The target is an archaeal DUF424 domain-containing protein: MIAKIHEIDYRTILAVCDKEHLGKEFEEGEIFFKVSERFYKGKEVTKKELEELLQQADSINLFGNKCVEVALNQKLISEKNIILIKGIKHAQIYRV

The starting binder is a nanobody (VHH): EVQLVESGGGLVQAGGSLRLSCVASGIFAILVEMAWYRQPPGNERDWVATIDEGGTEYADSVKGRFTVSRDNAKNTLYLQMNSLEPEDTATYYCWDQFRTIWGQGTLVTVSS

In silico complex, binder last:
Amino acid sequence: MIAKIHEIDYRTILAVCDKEHLGKEFEEGEIFFKVSERFYKGKEVTKKELEELLQQADSINLFGNKCVEVALNQKLISEKNIILIKGIKHAQIYRV
Amino acid sequence: EVQLVESGGGLVQAGGSLRLSCVASGIFAILVEMAWYRQPPGNERDWVATIDEGGTEYADSVKGRFTVSRDNAKNTLYLQMNSLEPEDTATYYCWDQFRTIWGQGTLVTVSS
Repeated sequence: MIAKIHEIDYRTILAVCDKEHLGKEFEEGEIFFKVSERFYKGKEVTKKELEELLQQADSINLFGNKCVEVALNQKLISEKNIILIKGIKHAQIYRV
Repeated sequence: EVQLVESGGGLVQAGGSLRLSCVASGIFAILVEMAWYRQPPGNERDWVATIDEGGTEYADSVKGRFTVSRDNAKNTLYLQMNSLEPEDTATYYCWDQFRTIWGQGTLVTVSS
């Protein structure tokens, strides 16, 4: 899994994707989604490292079945918070 | 819910300038990676410019003529368009990468 930390206006924004999706574009009907390298391309992280990052960030964006399942298993999201783009899970978490 | 609202489009003569705005509203309306796209009549949506905390990037067709900027205090993205050409005629959309949402678009028509 790939994770990038954005620090903006004293907030920490975490962008996470499954490695295989990085740099790809997905179209489904009127939905367009780009797995932007500028936004997602950071360090390769383990499940455990991701679990720690998910607890620390102020806001989180997840694209991929693996990284979304980590957040789901930590109960940070529920199935109702997940959308599918070409069968791939995407979720967003806003804190405070 | 976050919304993006573009404005500043209109009719302009070739060689002219326009400044587009995109205001992000709602809870936690923080701009991270933002982009401008355009859709010429009858064509697909094309990337124009991107801005994030690390800088900017432009499509070759607009480089040197268009400038993307932002004001994070106002949650507003800008596109300054100079030396406009008829080929720049399109509906211009802003894209919020973090929220994965589009604005509704603003039409720019460049007459010869």

The target's site spans strand residues, including His6, Ile8, Ile13, Ile31 to Lys34, Ser59 to Asn61, Gln92 and Tyr94, and a helical stretch from Arg38 to Tyr40. All structures and binding effects here come from computation, not measurement. Numbering is sequential along each chain. Each variant makes replacements in the baseline, the best binder so far.

Binder Phe28 in CDR1 rests against target Tyr94, Arg95 and Val96, while Asp52 in CDR2 forms a salt bridge with target Arg38. Are p.Phe28Val and p.Asp52Glu together harmful or helpful? Very harmful, by prediction. No reliable binding arrangement emerges, and neither replacement can be blamed individually.

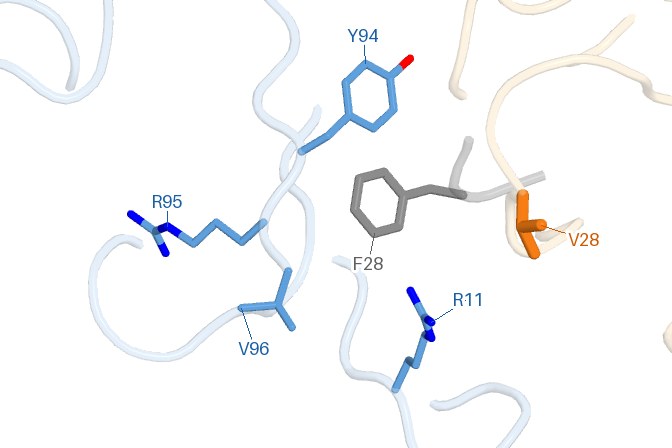
p.Phe28Val overlaid on the earlier pose near Arg11, Tyr94, Arg95 and Val96, with the old side chain gray, the new orange and target residues blue. In every panel, a dashed line is a polar contact in that particular model; the description keeps to bonds found in a majority of the models.

Binder Val32 in CDR1 nestles among target His6, Ile8, Ile13 and Phe39. Is p.Val32Thr, combined with p.Asp52Tyr at the Arg38 salt bridge, an improvement? No, it is a large predicted step backward. Thr32 retains only Ile8, and Tyr52 leans on Arg38 without pairing charges. Either a hydroxyl in a greasy patch or the bulky ring could be responsible.

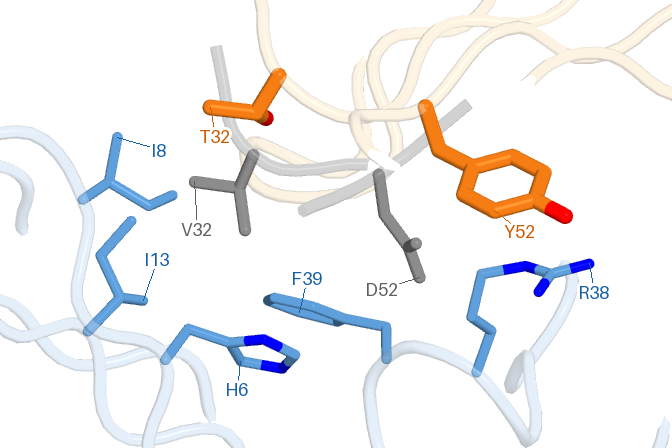
p.Val32Thr and p.Asp52Tyr with target His6, Ile8, Ile13, Arg38 and Phe39.

Binder Gln97 in CDR3 hydrogen-bonds to the backbone of target Lys34 and touches Ser36 and Phe39. Would p.Gln97Tyr help or hurt? It is predicted to hurt badly. The binder finds no dependable placement, perhaps because a rigid ring cannot reproduce the slender amide's fit.

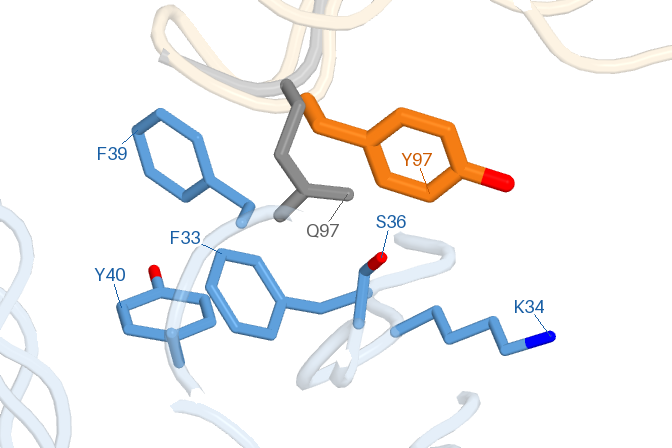
p.Gln97Tyr with target Phe33, Lys34, Ser36, Phe39 and Tyr40.

Binder Phe98 in CDR3 lies against target Ile13, Phe39, Ser59, Ile60, Asn61 and Tyr94. How does p.Phe98Trp look for binding? Promising: predicted binding improves, and this becomes the baseline. Trp98 gives up Phe39 but reaches Gln92, and its backbone hydrogen bond moves from Asn61 to Gln92. The larger ring probably fills this broad surface better.

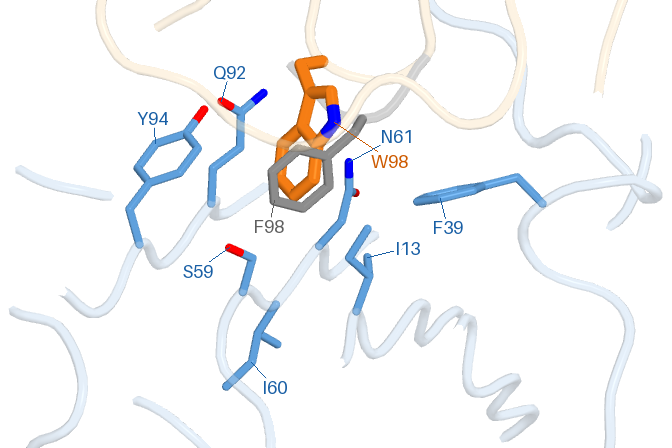
p.Phe98Trp with target Ile13, Phe39, Ser59 to Asn61, Gln92 and Tyr94.

Binder Val32 now touches target His6, Ile8 and Phe39. What is the expected outcome of p.Val32Asp? Binding is likely to be severely impaired, and no trustworthy complex emerges. Burying a charge among these side chains would be costly, and the earlier threonine variant also fits a preference for nonpolar residues.

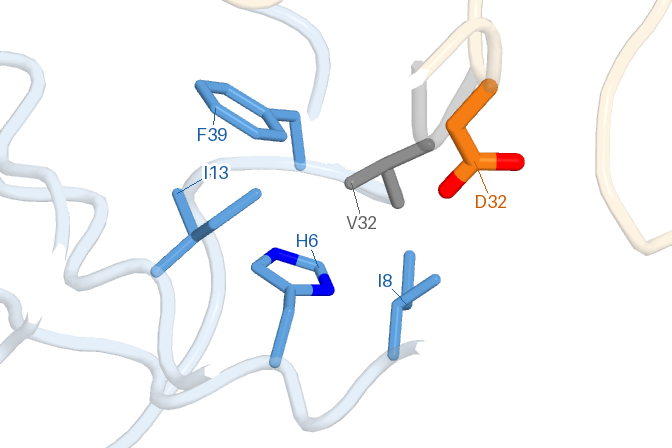
p.Val32Asp with target His6, Ile8, Ile13 and Phe39.

Binder Ala29 in CDR1 touches target Tyr94, as does Trp98 within its wider patch. Would you keep or drop p.Ala29Val with p.Trp98Phe? Drop it; predicted binding suffers greatly. Val29 makes no lasting contact, and Phe98 loses Ser59 and Ile60 while regaining Phe39. Undoing the tryptophan gain probably matters, though valine may contribute.

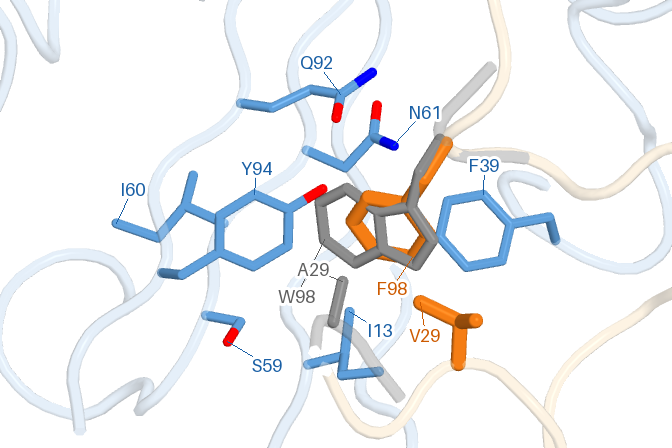
p.Trp98Phe and p.Ala29Val with target Ile13, Phe39, Ser59 to Asn61, Gln92 and Tyr94.

Binder Glu57 in CDR2 also forms a salt bridge with target Arg38. Is p.Glu57Asp harmful or helpful? Neither; it is predicted to be roughly neutral, and the baseline stands. The shorter acid only grazes Arg38, suggesting that this bridge is dispensable while Asp52 remains nearby.

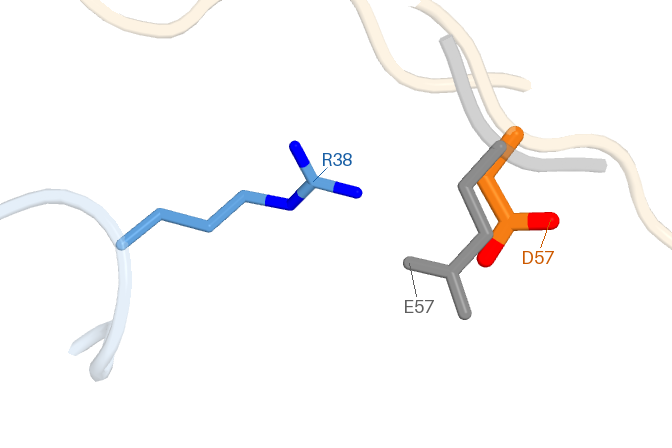
p.Glu57Asp with target Arg38.

Binder Leu31 in CDR1 has no consistent target contact. Is p.Leu31Met an improvement? No, it is a major setback in predicted binding. Met31 merely brushes target Ile8, while binder Trp95 and Gln97 lose contacts and other residues gain some. Leucine may support the loop arrangement from behind the interface.

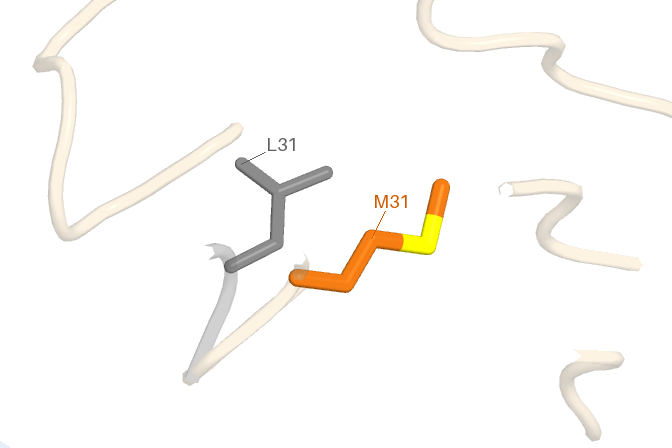
p.Leu31Met, with no target residue close enough to draw.

Binder Phe28 now only skims target Arg11, and Ile101 in CDR3 skims target Glu30 and Ile31. Would p.Phe28Trp with p.Ile101Glu help or hurt? The pair is predicted to help, and both enter the baseline. Glu101 settles against Ile31, and binder Ile30 gains target Tyr94, although Trp28 has no stable contact itself. The credit cannot be divided between the replacements.

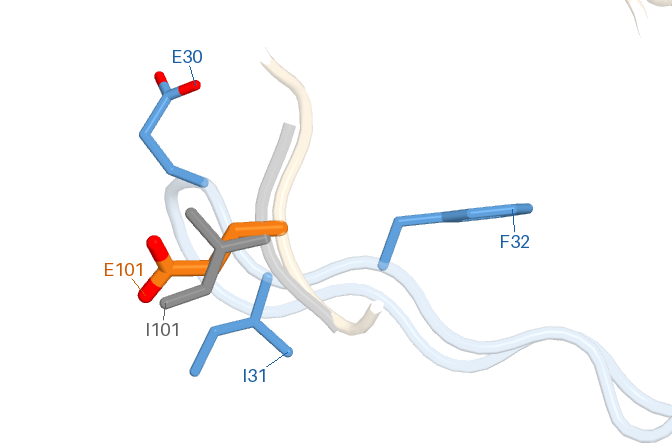
p.Ile101Glu with target Glu30, Ile31 and Phe32.

Binder Ile27 in CDR1 rests on target Tyr94, and Asp52 still pairs with Arg38. How does p.Ile27Leu with p.Asp52Thr look? Unremarkable: predicted binding is about unchanged, so the baseline stays. Leu27 preserves the Tyr94 contact, while Thr52 hardly reaches Arg38. This salt bridge also seems expendable, at least in this combination, with Glu57 present.

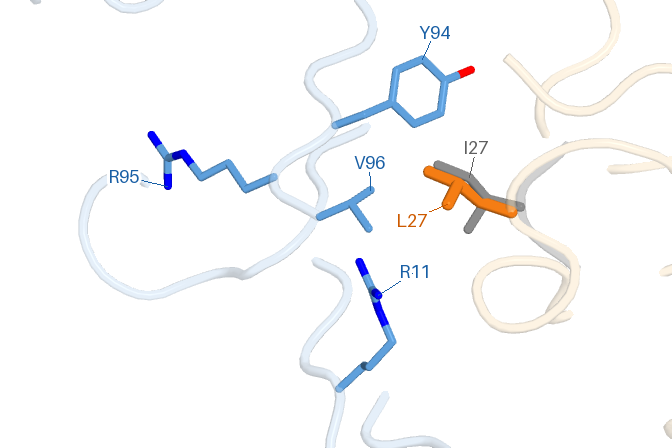
p.Ile27Leu with target Arg11, Tyr94, Arg95 and Val96.

Binder Arg99 in CDR3 lightly touches target Phe32 and Phe33. What should we expect of p.Arg99Asn? Binding is likely improved, and the replacement joins the baseline. Asn99 only brushes Phe32, but binder Gln97 gains target Tyr40 and Trp98 regains Phe39, while some contacts elsewhere lapse. Removing a long, charged side chain may let CDR3 seat better.

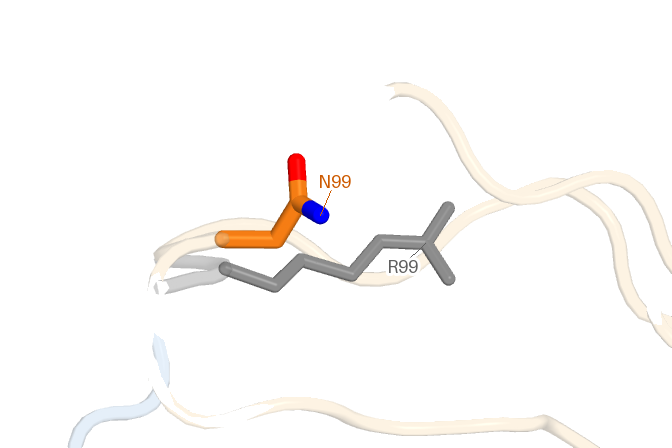
p.Arg99Asn, with no target residue near enough to show.

Binder Ala29 now lies against target Arg11. Would you keep or drop p.Ala29Gln? Either would do; predicted binding hardly shifts, and alanine stays. Gln29 makes only glancing contact with Arg11 and Ile13, so the longer side chain appears to be accommodated without adding anything.

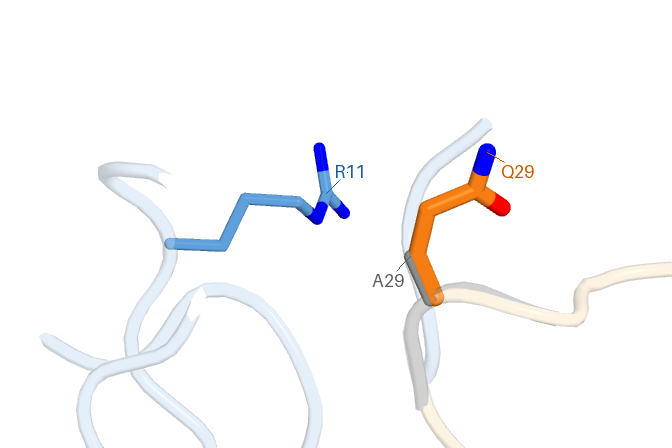
p.Ala29Gln with target Arg11.

Binder Thr100 in CDR3 shares a backbone hydrogen bond with target Phe32 and presses on Phe33 and Ile85. Is p.Thr100Ser harmful or helpful? Harmful, the prediction says, so threonine stays. Ser100 keeps Phe33 but loses Ile85 and the backbone bond. Threonine's methyl group probably supplies packing, while its branching favors an extended backbone.

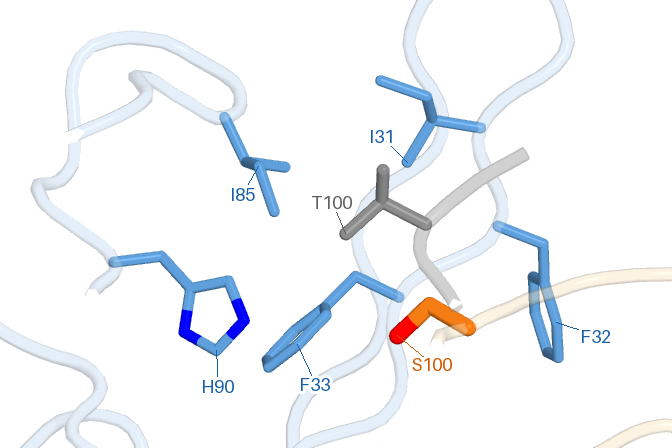
p.Thr100Ser with target Ile31, Phe32, Phe33, Ile85 and His90.

Binder Gly55 in CDR2 just grazes target Arg38. Is p.Gly55Asp an improvement? No, predicted binding falls sharply. Asp55 finds no steady partner, and binder Thr50 loses its contact with Arg38. The turn may need glycine's backbone freedom more than another acid near the arginine.

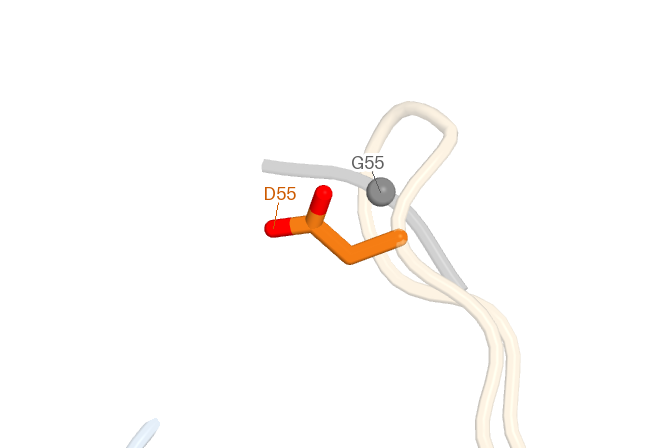
p.Gly55Asp, with no target residue within drawing range.

Binder Ile30 in CDR1 sits against target Tyr94. Would p.Ile30Val help or hurt? Neither, really; predicted binding is comparable, and the baseline holds. Val30 keeps that contact, suggesting that the smaller branched side chain suffices.

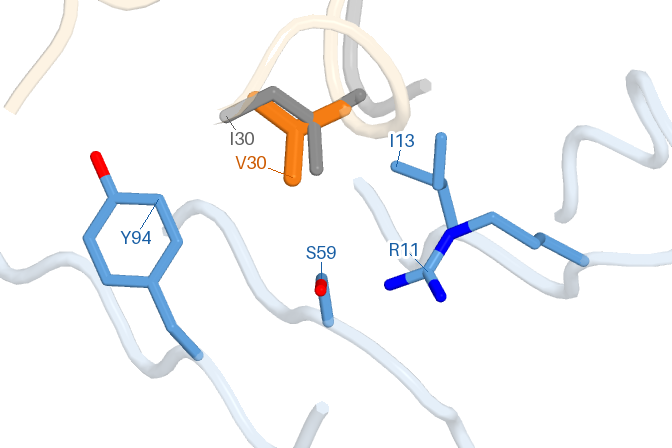
p.Ile30Val with target Arg11, Ile13, Ser59 and Tyr94.

Binder Asp52 both lies against target Arg38 and pairs with its charge. How does p.Asp52Ile look on its own? Poor; predicted binding deteriorates, and aspartate stays. Ile52 touches Arg38 without a salt bridge. Since the threonine variant also lacked that bridge yet held level, the trouble may be greater bulk or lost polarity.

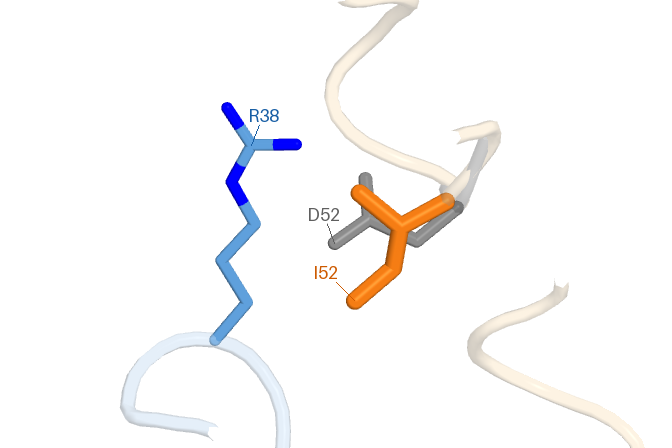
p.Asp52Ile with target Arg38.

The best design overall carries p.Phe28Trp, p.Phe98Trp, p.Arg99Asn and p.Ile101Glu. It has a confidently modelled interface and is predicted to bind far better than the start: EVQLVESGGGLVQAGGSLRLSCVASGIWAILVEMAWYRQPPGNERDWVATIDEGGTEYADSVKGRFTVSRDNAKNTLYLQMNSLEPEDTATYYCWDQWNTEWGQGTLVTVSS

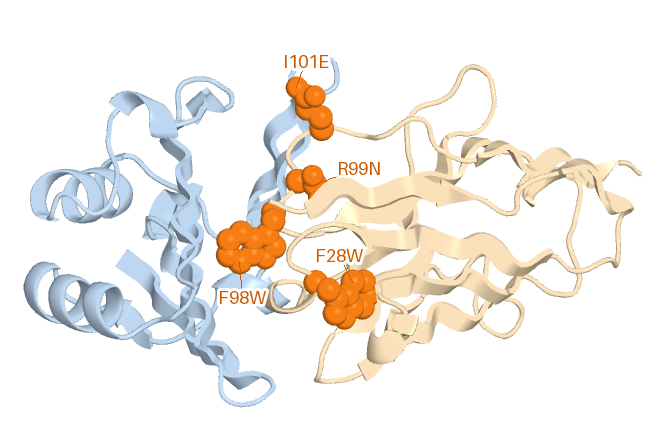
The final complex, with the target pale blue, the binder pale orange and side chains that differ from the start as orange spheres.

Against this target, the predictions favor an interface centered on CDR3. Binder Trp98 spreads a large ring over the target's Ile13, Phe39, Ser59 to Asn61, Gln92 and Tyr94. Gln97 offers an amide to the target's Lys34 backbone, and Thr100 pairs with its Phe32 backbone while contacting Phe33 and Ile85. Asparagine is preferred to arginine at binder position 99, and Trp28 and Glu101 are supported only as a pair.

In CDR1, the predictions favor small, nonpolar Val32 against target His6, Ile8 and Phe39, with aliphatic residues at 27 and 30 against Tyr94. In CDR2, they favor a small polar residue at 52 facing target Arg38, though neither salt bridge appears essential individually. They argue against a charge at binder position 32, tyrosine at 97, smaller side chains at 98 or 100, and isoleucine at 52. Leu31 and Gly55 are also best left in place, despite having little direct contact with the target.